Mutating a minibinder against a streptococcal phosphoesterase domain

The target was a calcineurin-like phosphoesterase domain-containing protein from Streptococcus.

Target sequence: MKTLLVGDLHLKSQLILPIVDNVIKDNNVKRVILLGDYVDFPGQTNNINLYARDLTFLFSWKKNMEANGLEVINIIGNHDADYLINFVSQYSVENIEVFFAIKEQLKELGLQVAYQLNDFLISHAGYTTLFNPEPWHFEKITSRHLHKLEELADSIGTKRGGLFETGSPLWADLSELKEKQT

Starting binder: MKVDIEEVLKAIFSGFVTIDYLASNGEDIYVITFRGEKADYLFSLLSDEQWDEVYEEFRKRFR

A model of the two together, with the target as the first chain:
Amino acid sequence: MKTLLVGDLHLKSQLILPIVDNVIKDNNVKRVILLGDYVDFPGQTNNINLYARDLTFLFSWKKNMEANGLEVINIIGNHDADYLINFVSQYSVENIEVFFAIKEQLKELGLQVAYQLNDFLISHAGYTTLFNPEPWHFEKITSRHLHKLEELADSIGTKRGGLFETGSPLWADLSELKEKQT
Amino acid sequence: MKVDIEEVLKAIFSGFVTIDYLASNGEDIYVITFRGEKADYLFSLLSDEQWDEVYEEFRKRFR
Repeated sequence: MKTLLVGDLHLKSQLILPIVDNVIKDNNVKRVILLGDYVDFPGQTNNINLYARDLTFLFSWKKNMEANGLEVINIIGNHDADYLINFVSQYSVENIEVFFAIKEQLKELGLQVAYQLNDFLISHAGYTTLFNPEPWHFEKITSRHLHKLEELADSIGTKRGGLFETGSPLWADLSELKEKQT
Repeated sequence: MKVDIEEVLKAIFSGFVTIDYLASNGEDIYVITFRGEKADYLFSLLSDEQWDEVYEEFRKRFR
């Protein structure tokens, strides 16, 4: 099985996903895992049209991939979580009506904290020894998960500007990911 | 502050993403990562209209 992982999009889906399409075709990819942070880009917080067009493009792209038999997994990033838990950050869209519209779009996209790919535990920032996978991490996030999502969002590692232990980045050595599985 | 669209497109096509390959037992894993600090800076300066212009020109050239 061939799987493609796609890093942070940050409102650049219209540029990145055409490149993804070529990789899918050239390598006969059957599963795509988007690693989160679909929204927010510094300097564009007032560009509500960019938010709308880029998310519309992402949704259309996802539906087309699934219609062609590809599995598409959406991992939640910290920027996306902010919208789900109603936390307006300095990087969030500067329009409250648009903020809530984006929140609803992200809920409809179907986000989850983690995905288990054989020996690999895949998440936005990676799992560390401080952080253990729980069953709800592998489910689509709904309203009943919001309290746990808030707790997770507050656990920011130093790599993301927090004070907690930095997680192993997903792009780190594969042996580090397998250690978390055993 | 007026951004030169050709500079933006040049930054995009000079490798703003990388593709890596990871082998695993029974899984072939490909990874696409965005790596465009120069492109990110230029994107941060784009107006709504310039964003549209960049995308349209990108589509023409990327085929």

All structures and changes in binding were predicted by computation, not measured.

1. The first mutant was I32V/F58W. Binder Ile32, in the second strand, touched target Leu4, Val20 and Val23, while Phe58, in the third helix, lay against target Leu15 and Pro18. The variant was predicted to bind less strongly and was discarded. Valine kept the backbone hydrogen bonds to target Leu5 and Gly7 but no longer reached Val23, and tryptophan exchanged target Pro18 for Ile19. The larger ring may have fitted this helical surface poorly, although neither mutation was tested alone.

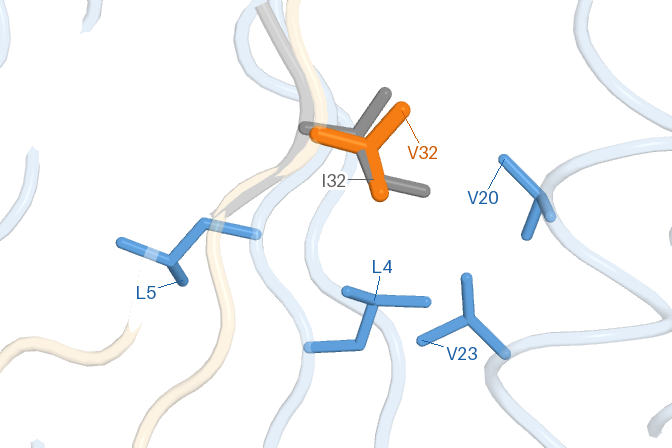
I32V beside target Leu4, Leu5, Val20 and Val23, with the old side chain gray, the new one orange and target residues blue. Only one of the repeated predictions is pictured each time, with dashes for its possible hydrogen bonds; some don't hold up in repeat predictions, and the text doesn't count them.

2. In Y30Q/L46F, binder Tyr30 had rested on target Lys2 and Leu4 and hydrogen-bonded to Asn27, and the backbone of loop residue Leu46 had bonded to target Gln44. Grafting the pair onto the parent sequence loosened its predicted grip. No reliable complex emerged, so new contacts could not be assigned. Glutamine may have been a poor substitute for a ring on a partly nonpolar surface.

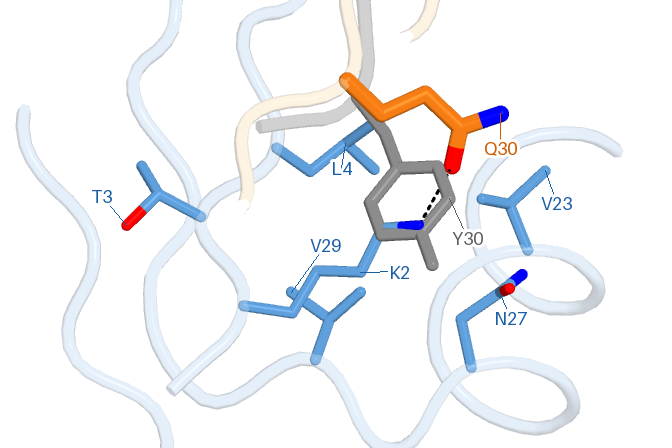
Y30Q with target Lys2, Leu4 and Asn27.

3. V31A/D40R altered binder Val31, a strand residue touching target Leu5 and Trp171, and Asp40, which formed a salt bridge from the second helix to target Lys12. With these in place, the modelled target was engaged less well than by the parent sequence. The binding geometry was uncertain, but alanine offers less hydrophobic surface, and arginine would bring a positive charge toward the lysine.

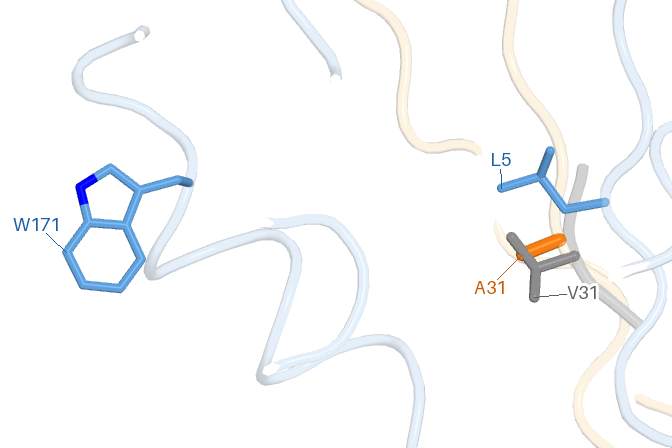
V31A with target Leu5 and Trp171.

4. I19Y/L22F/L46Y placed aromatic rings at two first-strand positions, where binder Ile19 touched target Val23 and Leu22 touched target Leu174, and at the loop position bonded to target Gln44. Relative to the parent sequence, the mutant seemed to disfavor predicted complex formation. Crowding was plausible, but no dependable structure was available to show it.

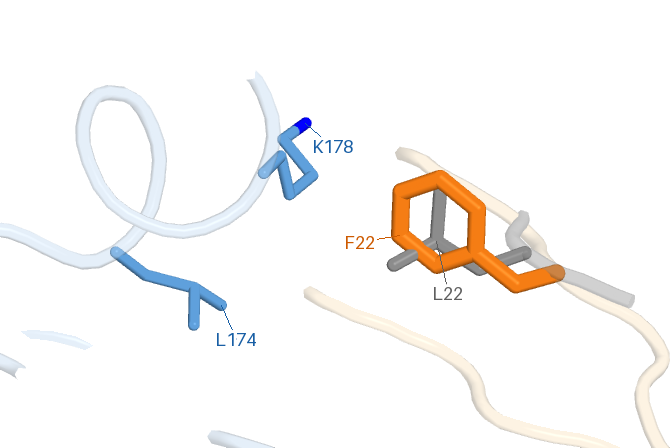
L22F with target Leu174 and Lys178.

5. E27N/D28F changed the start of the second strand. Binder Glu27 hydrogen-bonded to target Thr3 and Asn118 and formed a salt bridge with Arg31, while Asp28 paired through its backbone with target Met1 and Thr3. The variant was predicted to bind about as strongly as the parent sequence, which was retained. Asn27 only grazed the target, whereas Phe28 kept the backbone bond to Thr3. The lost polar contacts perhaps contributed little, or were offset elsewhere.

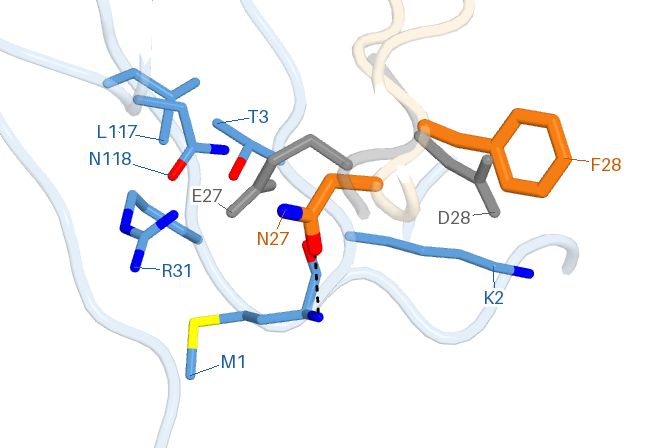
E27N/D28F with target Met1, Lys2, Thr3, Arg31 and Asn118.

6. Y30F removed the hydroxyl from the binder ring that lay on target Lys2 and Leu4 and hydrogen-bonded to Asn27. This improved the computed grip, and the mutant became the parent sequence. Phenylalanine gave up that hydrogen bond but preserved the packing and strand pairing, and also reached target Val29. The site apparently valued a nonpolar ring above a polar tip.

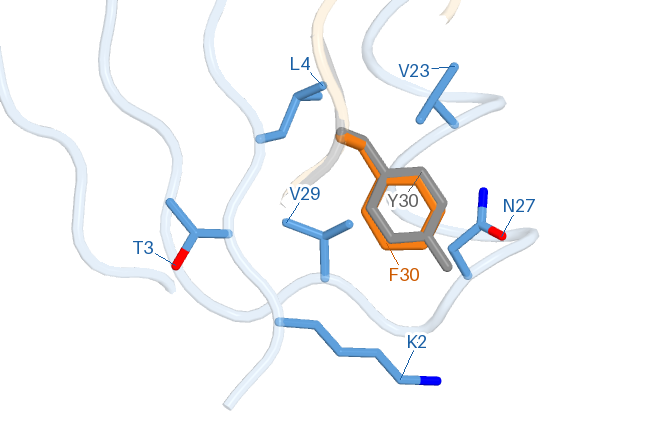
Y30F with target Lys2, Leu4, Asn27 and Val29.

7. F30M/D48W/F58L replaced that ring, the binder ring on target Leu15 and Pro18, and Asp48, which hydrogen-bonded from the third helix to target Asn47. In the prediction, the target was engaged far less well than by the parent sequence. No trustworthy arrangement was found. Flexible aliphatic chains may have replaced the flat rings poorly, though the bulky tryptophan could also have been responsible.

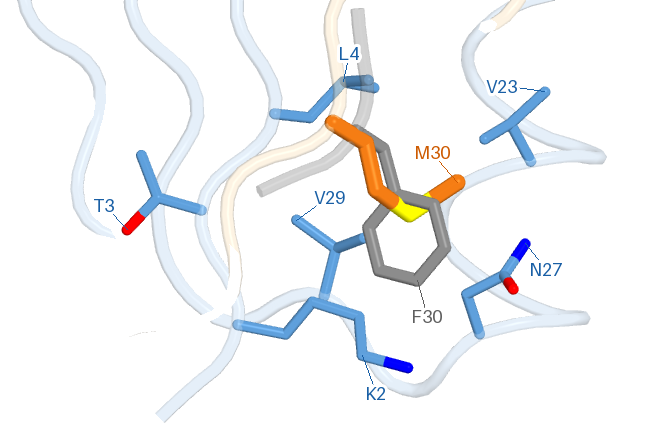
F30M with target Lys2, Leu4, Asn27 and Val29.

8. D20N/F58Q changed binder Asp20, a first-strand residue salt-bridged to target Lys178, and Phe58, over target Leu15 and Pro18. The pair appeared to strongly disfavor complex formation in the model. The placement of the binder was unresolved, but the loss of either a charge pair or a hydrophobic cover could have been costly.

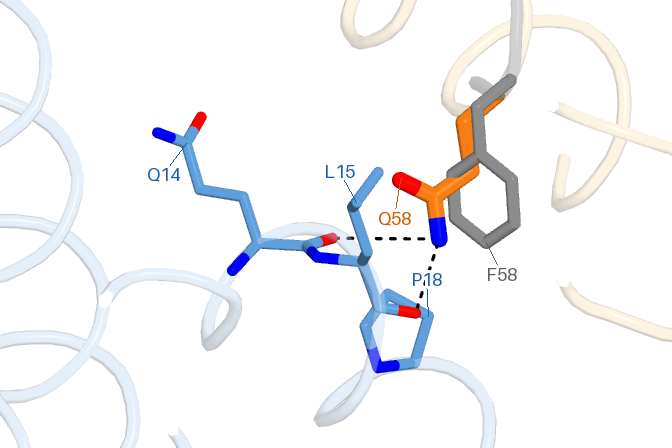
F58Q with target Gln14, Leu15 and Pro18.

9. F34P/F62Y involved binder Phe34, a second-strand residue then touching target Lys12, and Phe62, near the C-terminus, which lay on target Pro18, Ile19 and Asn22. The variant was predicted to bind more strongly and became the parent sequence. Proline settled against target Gly7 and Ile16, while tyrosine kept the ring's contacts and added a hydrogen bond to Asn22. A compact strand residue and a well-placed hydroxyl could each have helped.

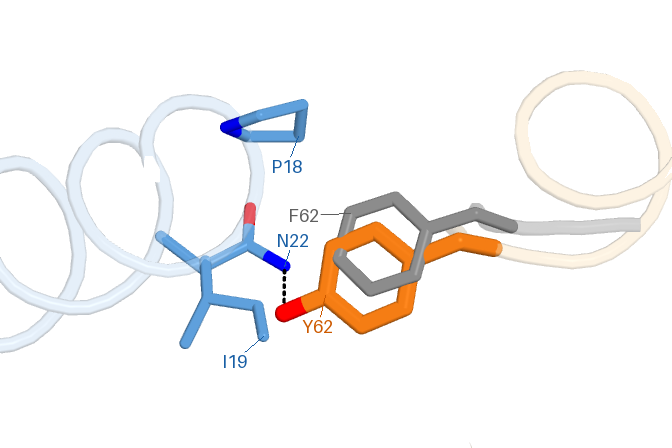
F62Y with target Pro18, Ile19 and Asn22.

10. S24I enlarged a first-strand binder residue resting on target Phe120. Adding it left the predicted grip essentially unchanged, and it was not kept. Isoleucine touched the same ring, while neighboring binder Leu22 lost contact with it, so packing may simply have been redistributed.

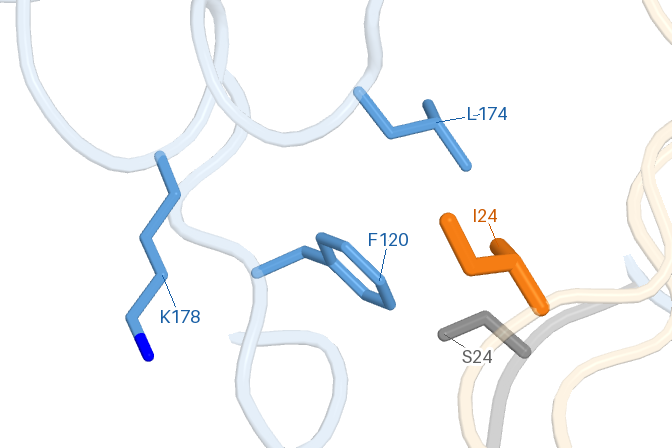
S24I with target Phe120, Leu174 and Lys178.

11. D40L/Y55E replaced binder Asp40, the partner of target Lys12, and Tyr55, which lay in the third helix against target Gln14, Leu15 and Leu50. With both in place, modelled engagement was far poorer than with the parent sequence. Leucine retained contact with target Phe41 but lost the salt bridge. Glutamate hydrogen-bonded to target Gln14 and paired with Arg53, though close to the like charge of Asp54. Losing the bridge to Lys12 was a plausible cause.

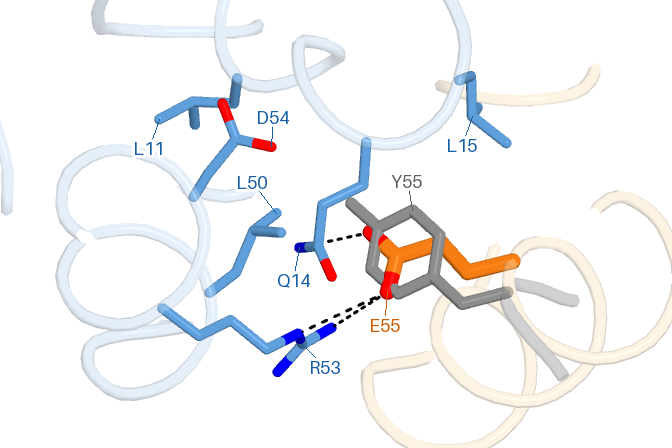
Y55E with target Gln14, Leu15, Leu50, Arg53 and Asp54.

12. F58V/Y62D removed the binder rings covering target Leu15, Pro18, Ile19 and Asn22. Relative to the parent sequence, this was predicted to disfavor complex formation. Both replacements made only glancing contact, and the hydrogen bond to Asn22 disappeared. They were probably too short to cover the target helix.

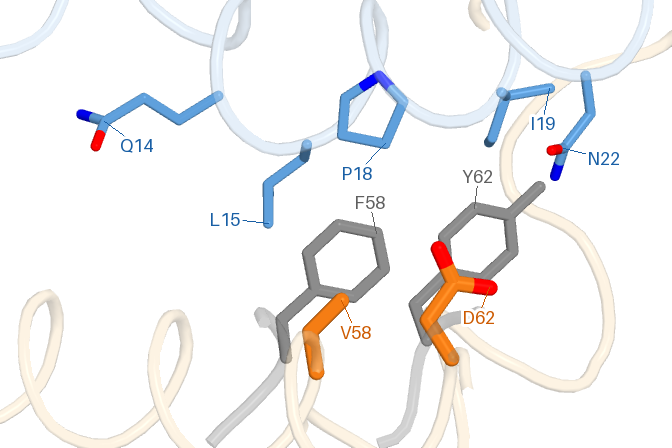
F58V/Y62D with target Leu15, Pro18, Ile19 and Asn22.

13. In I32L/F43L/D48P, binder Ile32 had touched target Leu4, Ile19, Val20 and Val23. Phe43, in the second helix, had touched target Lys12, Leu15 and Phe41, and Asp48 had met target Asn47, Asn49 and Arg53. The variant was predicted to bind more strongly and became the parent sequence. Backbone bonds survived, but side-chain contacts narrowed to target Val20 for Leu32, Phe41 for Leu43 and Asn47 for Pro48. These contacts did not explain the gain, although proline may have steadied the start of the third helix.

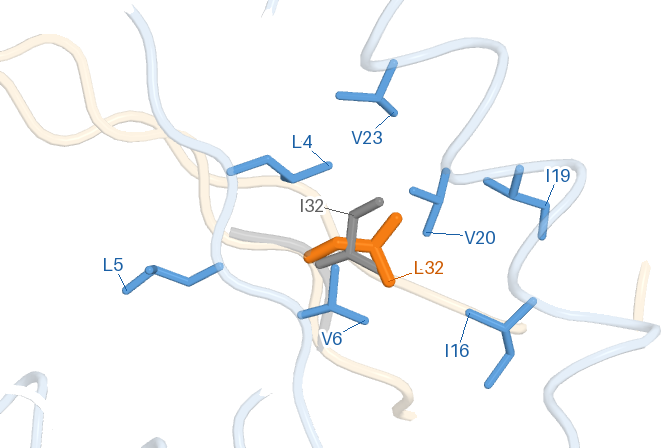
I32L with target Leu4, Ile19, Val20 and Val23.

14. L43Y/P48K altered binder Leu43, against target Phe41, and Pro48, against target Asn47. Grafting these onto the parent sequence greatly loosened its computed grip. Tyrosine additionally reached target Lys12 and Leu15, and lysine hydrogen-bonded to the backbone of target Asn46, but binder Ser44 lost its bond to target Gln44. The contacts gave no clear explanation for so large a decline.

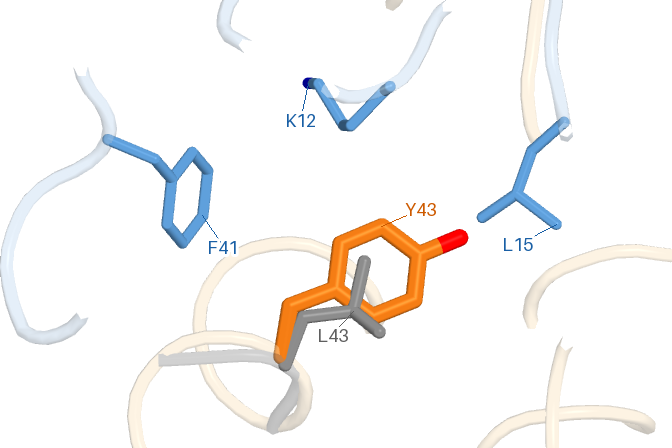
L43Y with target Lys12, Leu15 and Phe41.

15. V17Y/W51I/R63I changed binder Val17, in the first strand against target Ile19; Trp51, in the third helix against target Phe41, Gln44 and Leu50; and the terminal Arg63, which brushed target Asn22. The modelled target was engaged less well than by the parent sequence. Tyr17 and Ile51 kept their predecessors' partners, Ile63 made no stable contact, and binder Asp40 lost its bridge to target Lys12. Isoleucine may have filled the tryptophan's site incompletely.

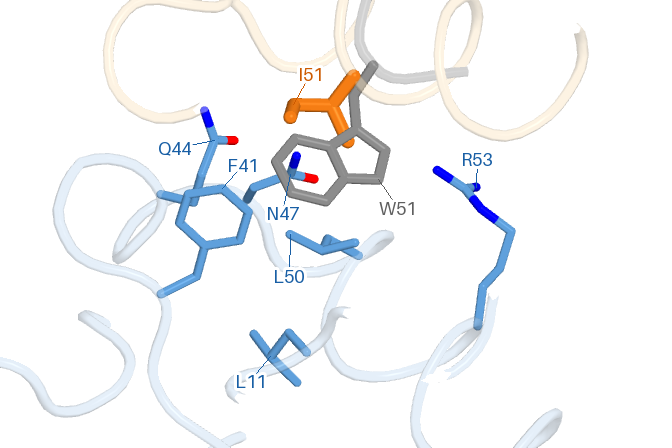
W51I with target Phe41, Gln44 and Leu50.

16. V31I/Y55E changed binder Val31, then touching target Leu5 and Lys178, and Tyr55, then touching target Gln14. The pair seemed to favor predicted complex formation and was carried forward. Isoleucine contacted target Leu5 and Leu174, plausibly improving hydrophobic packing. Glutamate again paired with target Arg53 near Asp54. Its acceptability here suggested that D40L had been the main liability in mutant 11, although the parent sequences differed.

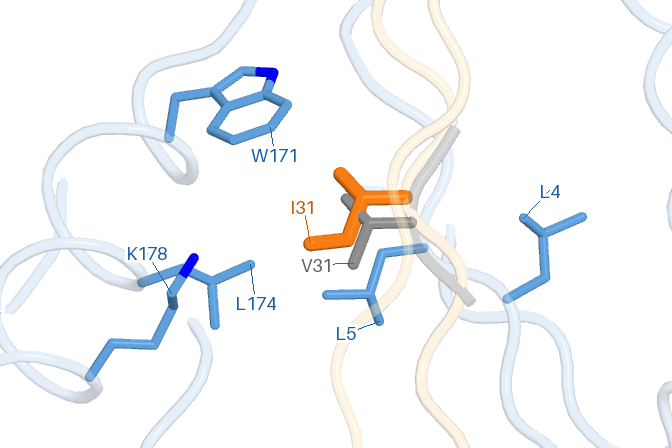
V31I with target Leu5, Leu174 and Lys178.

17. I31V/W51Y shortened binder Ile31, which touched target Leu5 and Leu174, and replaced Trp51, which lay against target Lys12, Phe41, Gln44 and Leu50. The variant was expected to bind less strongly and was discarded. Valine lost Leu174, tyrosine lost Lys12, and binder Glu27 lost its bonds to target Thr3 and Arg31. Both sites may have preferred the larger side chain.

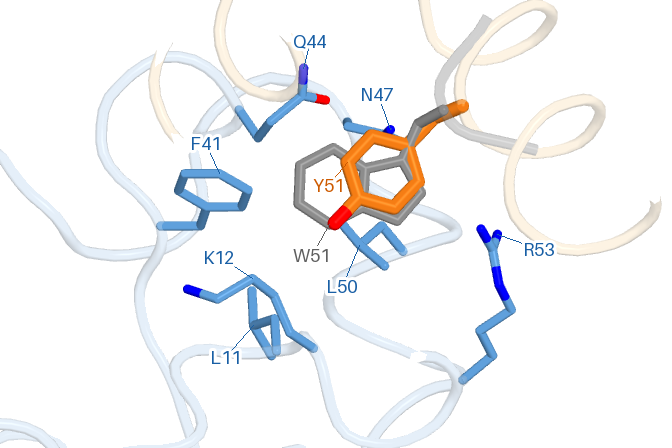
W51Y with target Lys12, Phe41, Gln44 and Leu50.

The best design was mutant 16, carrying Y30F/V31I/I32L/F34P/F43L/D48P/Y55E/F62Y. Its interface was modelled with confidence, and its predicted binding was far better than that of the starting binder.

Final binder: MKVDIEEVLKAIFSGFVTIDYLASNGEDIFILTPRGEKADYLLSLLSPEQWDEVEEEFRKRYR

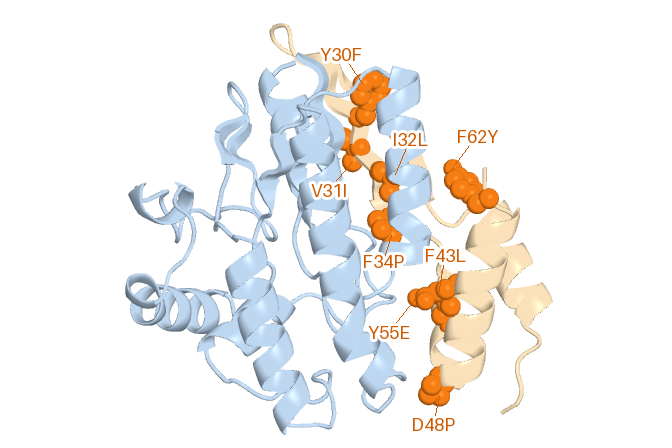
The final complex, with the target pale blue, the binder pale orange and side chains differing from the start as orange spheres.

The predictions favored a binder whose residues 28 to 32 paired through the backbone with the target's N-terminal strand and presented nonpolar side chains: phenylalanine at 30, isoleucine at 31 and leucine at 32. Along the target helix bearing Leu15, Pro18, Ile19 and Asn22, they favored binder Phe58 and Tyr62. Near the target's Lys12 and Phe41, they favored an acid at binder position 40, leucine at 43 and tryptophan at 51. Prolines at binder positions 34 and 48 and glutamate at 55 were accommodated, while 24, 27 and 28 appeared tolerant.

The predictions argued against giving up the rings at binder positions 30, 58 and 62, removing the acid at 40, shrinking 31 or 51, and adding aromatic bulk at 46. Only the preference for phenylalanine over tyrosine at 30 was isolated by a single mutation; the other preferences were inferred from combinations.